# Fitting a minibinder to a MarR family regulator

The surface this binder covers is a mostly helical patch on a MarR family transcriptional regulator from Bacillota. It mixes charged lysines and glutamates with polar glutamines and nonpolar side chains.

Target sequence: MATYTHCINFVLTIAQHEVFLTFSETLSKFGITPGQYGVLACLWESQGGITPKEIASALHVENSTISGVLDRMQKQGLVTRILNPENRRSIHVKATAKGMALKEPLLQEVEQLNQQVLQDLTAQEQVQLFNLLRRIKGVSIDTM

Starting minibinder, 66 residues: MSEYERDFERIIDYLAERNSAATLESWARSLERVLKSLPFGDDDEYRQFYFAMAKAFERAKELRAQ

Predicted complex (target, then binder):
Amino acid sequence: MATYTHCINFVLTIAQHEVFLTFSETLSKFGITPGQYGVLACLWESQGGITPKEIASALHVENSTISGVLDRMQKQGLVTRILNPENRRSIHVKATAKGMALKEPLLQEVEQLNQQVLQDLTAQEQVQLFNLLRRIKGVSIDTM
Amino acid sequence: MSEYERDFERIIDYLAERNSAATLESWARSLERVLKSLPFGDDDEYRQFYFAMAKAFERAKELRAQ
């Protein structure tokens, strides 16, 4: 038992799982999963849409995973696929008006979820936690 | 009532339970910005977002009256 609690991989897995459960519960009130929130967050930052491959890269998931996620989100009316006007073989994904309308309430709720999940940490510890996680080899959230 | 209207109403009710009137007003203003980006007319999508905006303002007004 003590061996895996000493292993950074298992500690991060446990932490991610508990955070995921908390986020999933609240996000279900909006009819979305944490993965679907991630897709919307990518799309809100884009002006002309982005490819499924770019979404998969940004979220650090397999291309096949994103295809299924996008299919469900399209059925929910959250995203749409469009042809790239410069390359008709390239498909871009855009948030629909419904997907855009969820931006503000979802950003506010995620901020509250962050505070809920991190409530036992001081403000300084929270900043330090994010900085330390970015220093783990291979982590690429933001270059700064 | 359309599926969009039911979805937005559930979200508004949830936010009203957890958040201040100011939060609902902020979201209503965000919805207003979305409406301005849609083609003008009487299509169902425009009407649905107008419904959501109006409902969010109404609920904020109710919270402020408490």

Every structure and outcome here is computed, and none is measured. Each mutant is made from the running best and replaces it only by improving on it. The starting design has no reliably predicted position on the target.

## Mutant 1: Asp7

With serine in place of Asp7, the binder is predicted to perform worse than the running best. Its helix 1 loses a negative charge, but neither form docks reliably enough to show why that matters.

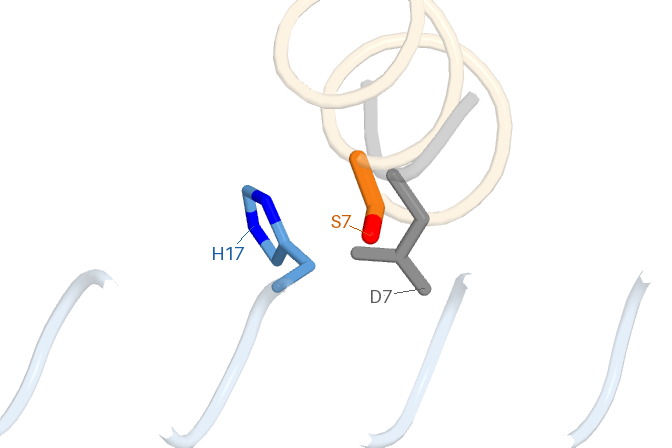
Serine in place of Asp7 near target His17, with the old binder laid onto the new pose (old side chain gray, new orange, target residues blue). These views use one predicted model apiece and draw its polar contacts as dashes; only those that persist from model to model count as bonds in the text.

## Mutant 2: Phe8 and Leu15

Per the calculations, arginine in place of Phe8 with glutamate in place of Leu15 appears to compromise binding. Charges replace nonpolar groups on helix 1 and may be costly to bury, though no dependable pose confirms this.

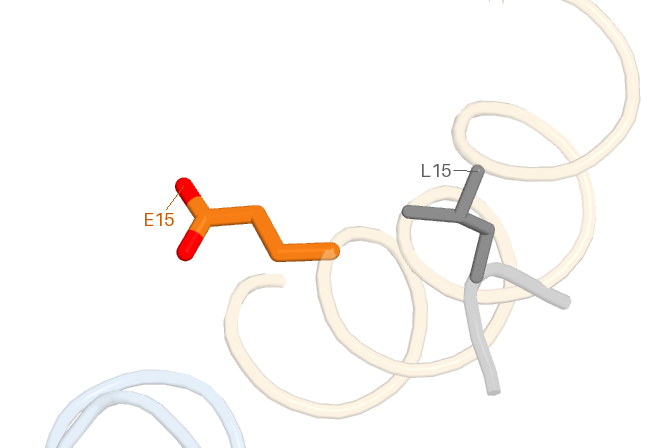
Glutamate in place of Leu15, with the old binder laid onto the new pose and no target residue close enough to draw.

## Mutant 3: Tyr14 and Asn19

If we introduce threonine in place of Tyr14 and glutamine in place of Asn19, we can expect looser binding. Helix 1 loses an aromatic ring and a loop side chain lengthens, with unknown effects on contacts.

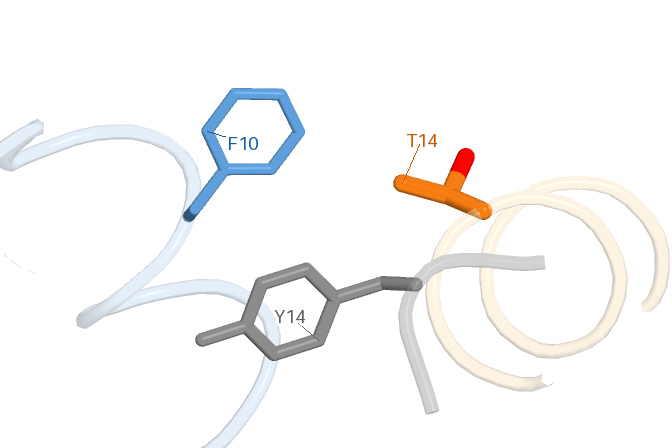
Threonine in place of Tyr14 near target Phe10, with the old binder laid onto the new pose.

## Mutant 4: Glu45

The form with arginine in place of Glu45 is predicted to perform worse than the running best. This reverses a charge on helix 3, but the docking is too uncertain to explain the loss.

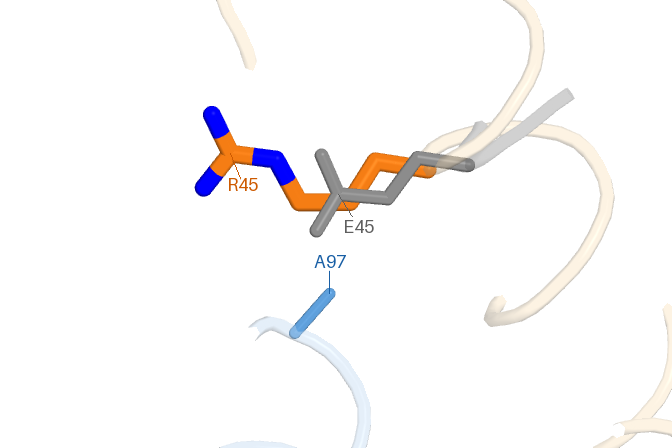
Arginine in place of Glu45 near target Ala97, with the old binder laid onto the new pose.

## Mutant 5: Tyr14

In the model, aspartate in place of Tyr14 appears to compromise binding. Contacts remain unresolved, but aspartate, like threonine, is small and a poor helix former, so lost bulk or helix stability could be responsible.

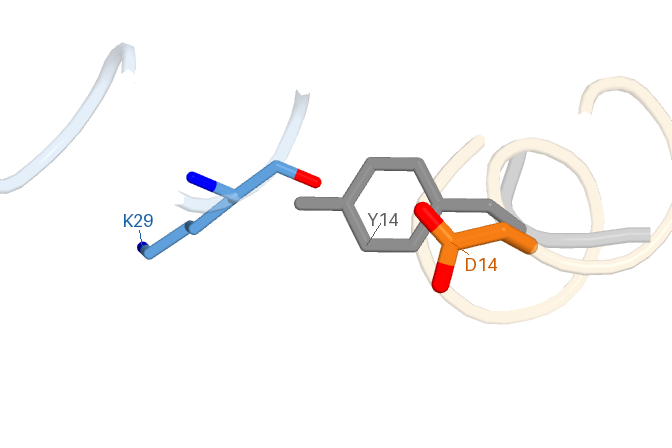
Aspartate in place of Tyr14 near target Lys29, with the old binder laid onto the new pose.

## Mutant 6: Tyr4 and Phe49

With leucine in place of Tyr4 and asparagine in place of Phe49, we see looser predicted binding. Helices 1 and 3 each lose a ring, and no trustworthy pose tells us which matters.

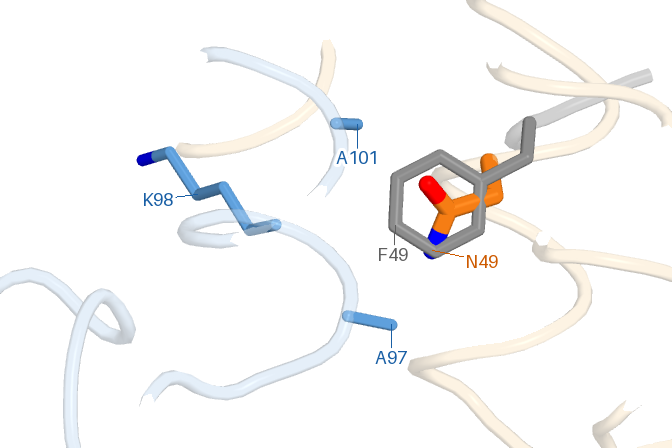
Asparagine in place of Phe49, with target Ala97, Lys98 and Ala101.

## Mutant 7: Ile11

Against the target, leucine in place of Ile11 is predicted to perform worse than the running best. These side chains differ only in branching, which hints that shape matters here on helix 1, although the contacts are uncertain.

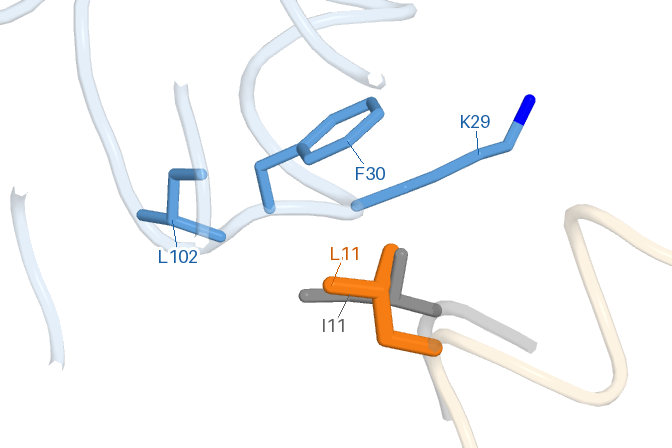
Leucine in place of Ile11, with target Lys29, Phe30 and Leu102.

## Mutant 8: Arg10 and Arg18

By computation, glutamine in place of Arg10 with lysine in place of Arg18 appears to be about neutral. Helix 1 loses the charge at position 10 and keeps it at 18. The docking stays unsettled, and the starting design remains the running best.

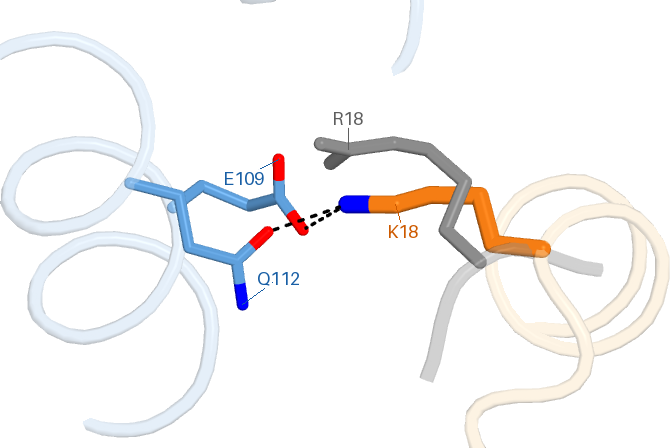
Lysine in place of Arg18, with target Glu109 and Gln112.

## Mutant 9: Asp7, Thr23 and Ser30

If we introduce threonine in place of Asp7 and alanine in place of both Thr23 and Ser30, we can expect looser binding. Helix 1 loses a charge and helix 2 loses hydroxyl groups, but there are no reliable contacts to interpret.

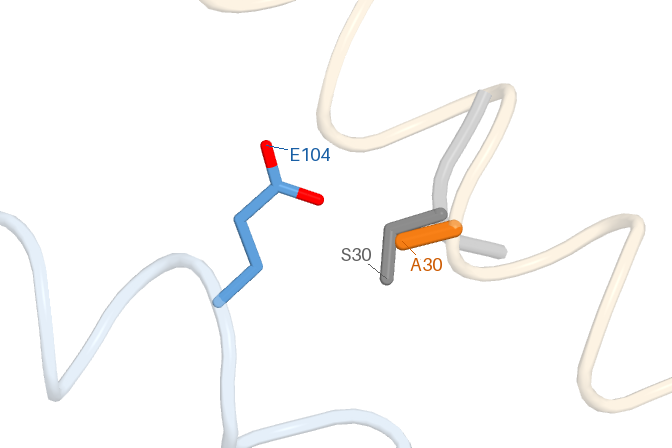
Alanine in place of Ser30, with target Glu104.

## Mutant 10: Ser26 and Phe49

The form with arginine in place of Ser26 and valine in place of Phe49 is predicted to perform better than the running best, and both changes carry forward.

The binder now has a well-defined pose. On helix 2, Arg26 lies against target Glu104, forms a salt bridge (a close pairing of opposite charges) with it, and hydrogen-bonds to target Gln108. On helix 3, Val49 rests on target Ala97. Charge pairing and nonpolar fit may both help, and we cannot separate them.

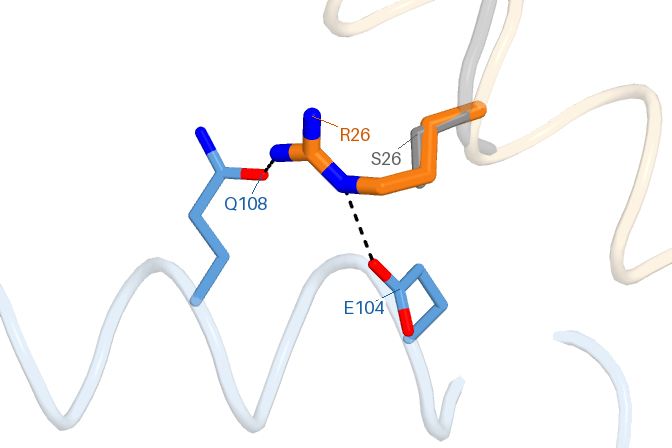
Arginine in place of Ser26, with target Glu104 and Gln108.

## Mutant 11: Asp7

Per the calculations, serine in place of Asp7 appears to compromise binding in this background too. Asp7 forms a salt bridge with target Lys98, whereas the short, neutral serine makes no lasting contact. The lost charge pair is the likely cause.

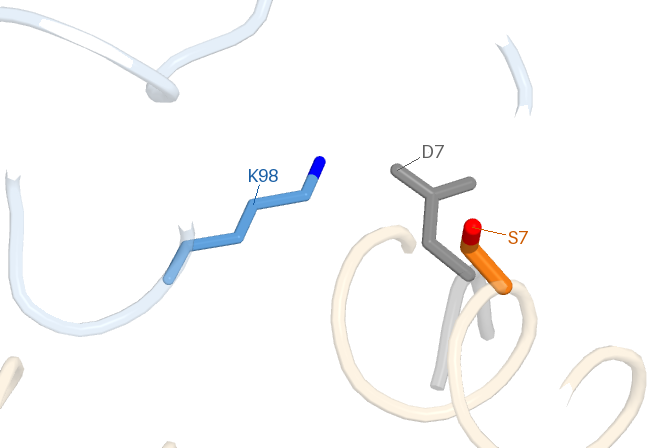
Serine in place of Asp7, with target Lys98.

## Mutant 12: Ile11

If we introduce phenylalanine in place of Ile11, we see far looser predicted binding. Ile11 nestles against target Phe30, while the mutant has no dependable pose. The larger ring probably crowds this spot, despite being nonpolar like its partner.

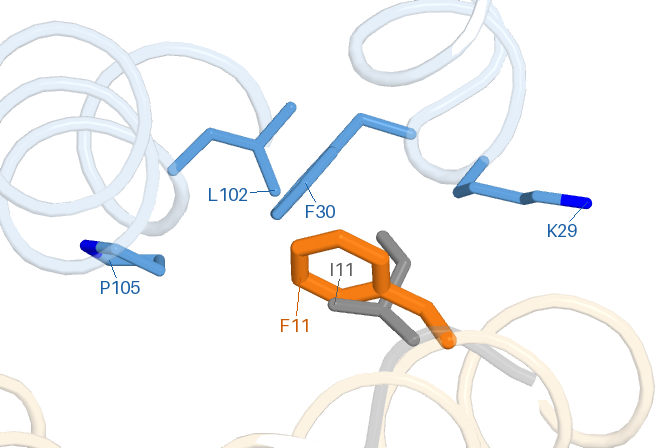
Phenylalanine in place of Ile11, laid onto the earlier design's pose, with target Lys29, Phe30, Leu102 and Pro105.

## Mutant 13: Arg18, Asn19 and Arg26

With valine in place of both Arg18 and Arg26, and serine in place of Asn19, the binder is predicted to perform far worse than the running best.

Beforehand, Arg18 forms a salt bridge with target Glu109 and a hydrogen bond to target Gln112. Asn19 hydrogen-bonds to target Gln108, and Arg26 pairs with target Glu104. Afterward the docking is uncertain, plausibly because short, neutral side chains cannot engage this acidic stretch.

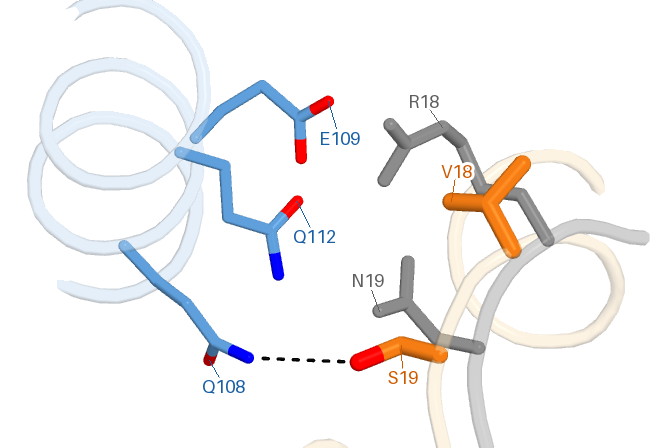
Serine in place of Asn19 and valine in place of Arg18, with target Gln108, Glu109 and Gln112.

## Mutant 14: Ile11 and Arg26

In the model, leucine in place of Ile11 with isoleucine in place of Arg26 appears to compromise binding severely. The defined pose disappears. One change reshapes the side chain meeting target Phe30 and the other removes the charge facing target Glu104, so either could contribute.

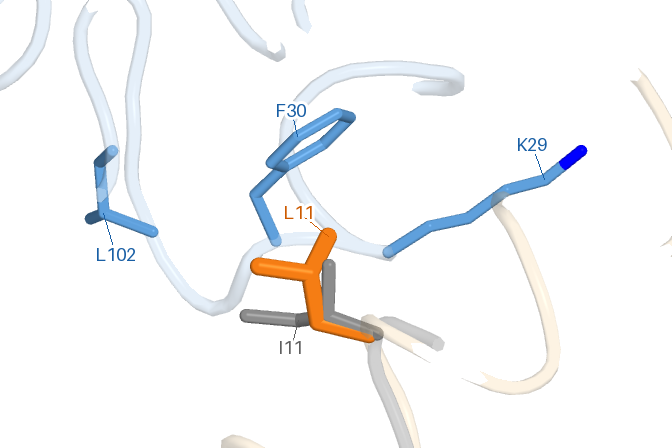
Leucine in place of Ile11, with target Lys29, Phe30 and Leu102.

## Mutant 15: Tyr14, Arg18 and Asn19

If we introduce methionine in place of Tyr14, leucine in place of Arg18 and glutamine in place of Asn19, we can expect far looser binding. The binder loses the ring lying on target Lys29 and Phe30 and the charge facing target Glu109, while the amide bonded to target Gln108 gets a longer stem. No reliable pose remains to apportion the blame.

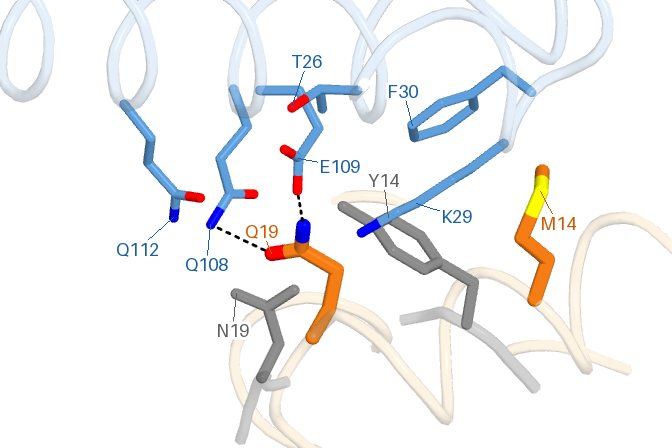
Methionine in place of Tyr14 and glutamine in place of Asn19, with target Thr26, Lys29, Phe30, Gln108, Glu109 and Gln112.

## Mutant 16: Ser30 and Leu38

The form with alanine in place of both Ser30 and Leu38 is predicted to perform worse than the running best. Ala30 touches target Glu104 as serine does, but loop position 38 loses its hold on target Ala97. That makes the shortened leucine the likelier cause. A new contact between binder Leu15 and target Phe30 apparently does not compensate.

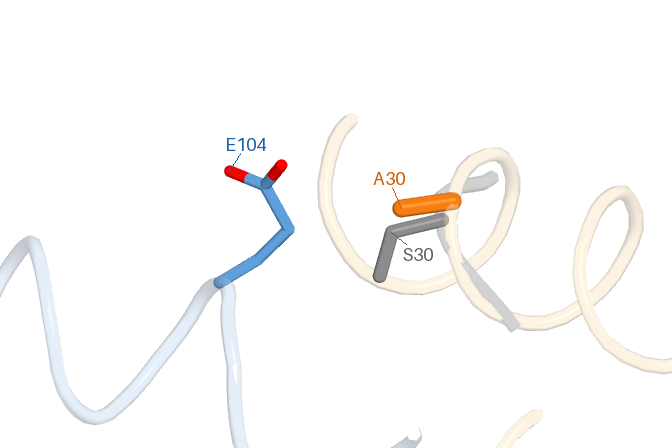
Alanine in place of Ser30, with target Glu104.

## Mutant 17: Tyr4

By computation, serine in place of Tyr4 appears to boost binding greatly, and this mutant becomes the running best.

Tyrosine, near the start of helix 1, simply leans on target Lys98. Serine keeps that contact and adds a hydrogen bond to the lysine. This change stands alone, so it earns the credit. A hydroxyl held close to the backbone is probably better placed for that bond than one at the tip of a ring.

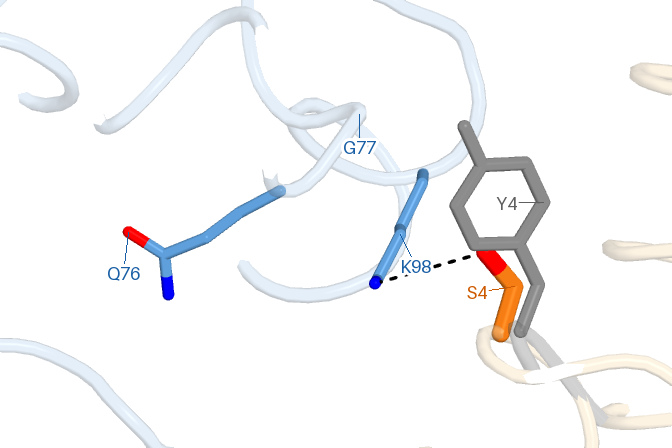
Serine in place of Tyr4, with target Gln76, Gly77 and Lys98.

## Mutant 18: Arg18 and Gln48

With tyrosine in place of Arg18 and glutamate in place of Gln48, we see far looser predicted binding. Neither newcomer keeps a steady contact. Gln48, on helix 3, only grazes target Lys98, so the greater cost is probably losing Arg18's salt bridge to target Glu109 and hydrogen bond to target Gln112.

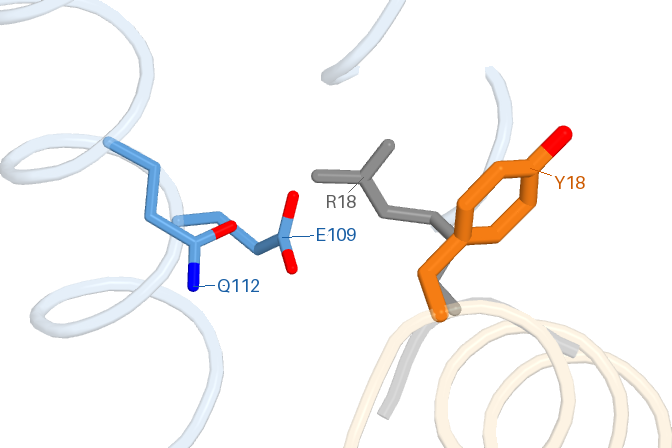
Tyrosine in place of Arg18, with target Glu109 and Gln112.

## Mutant 19: Ile11, Arg18 and Thr23

With alanine in place of both Ile11 and Thr23, and lysine in place of Arg18, the binder is predicted to perform better than the running best. All three changes are kept.

Ala11 still touches target Phe30 and gains a backbone-to-backbone hydrogen bond with target Lys29, while binder Tyr14 newly reaches target Thr26. Lys18 preserves arginine's links to target Glu109 and Gln112. Position 23 gives up only a faint brush with target Gln108. A smaller residue at 11 may let helix 1 settle closer, but none of these changes is tested alone.

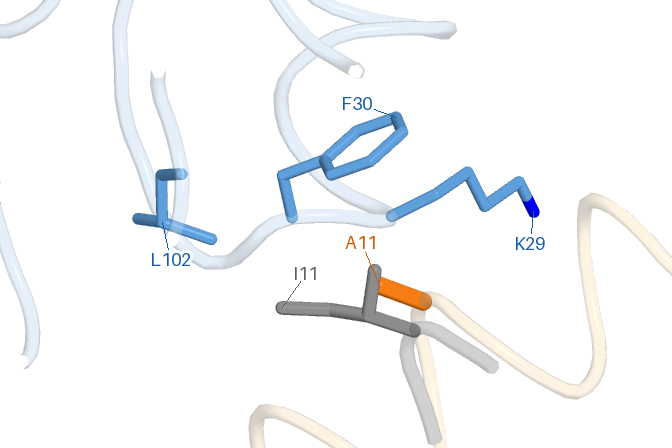
Alanine in place of Ile11, with target Lys29, Phe30 and Leu102.

## What this target wants from a binder

Mutant 19 is the overall best, differing from the start by Ser4, Ala11, Lys18, Ala23, Arg26 and Val49. Its interface is confidently modelled, and it is predicted to bind far better than the starting design.

Final sequence: MSESERDFERAIDYLAEKNSAAALERWARSLERVLKSLPFGDDDEYRQVYFAMAKAFERAKELRAQ

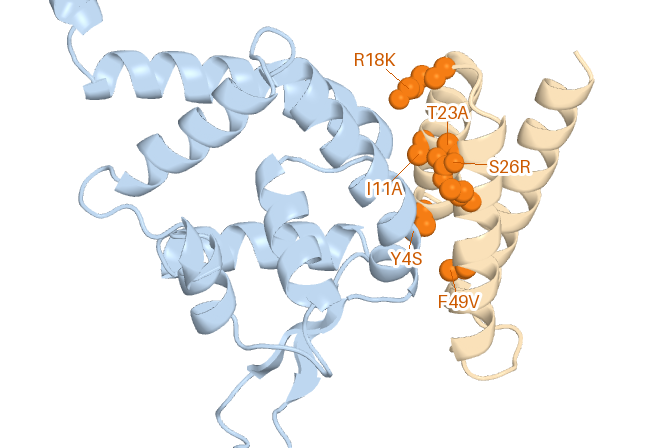
The final complex, with the target pale blue, the binder pale orange and side chains that differ from the start as orange spheres.

The predictions favor complementary polar groups. Target Lys98 is best met by serine at binder position 4 and aspartate at 7, each supported by a single change. Target Glu109 and Glu104 appear to want long, positive side chains: lysine or arginine at 18, and arginine at 26. That evidence comes from combined changes.

They also favor snug nonpolar contact. Around target Lys29 and Phe30, this means alanine or isoleucine at binder position 11 and tyrosine at 14, which also hydrogen-bonds to target Glu109 in the final model. Target Ala97 is covered by binder Leu38 and Val49, and binder Glu45 hydrogen-bonds to its backbone. Binder Phe8, Trp27, Leu31 and Val34 together cover target Met100, Ala101, Leu102 and Pro105, although their individual contributions are untested.

The predictions argue against phenylalanine or leucine at binder position 11, small polar residues at 14, removing the charge at 7 and reversing it at 45. With less certainty, they also disfavor neutral residues at 18 or 26 and a shortened side chain at 38.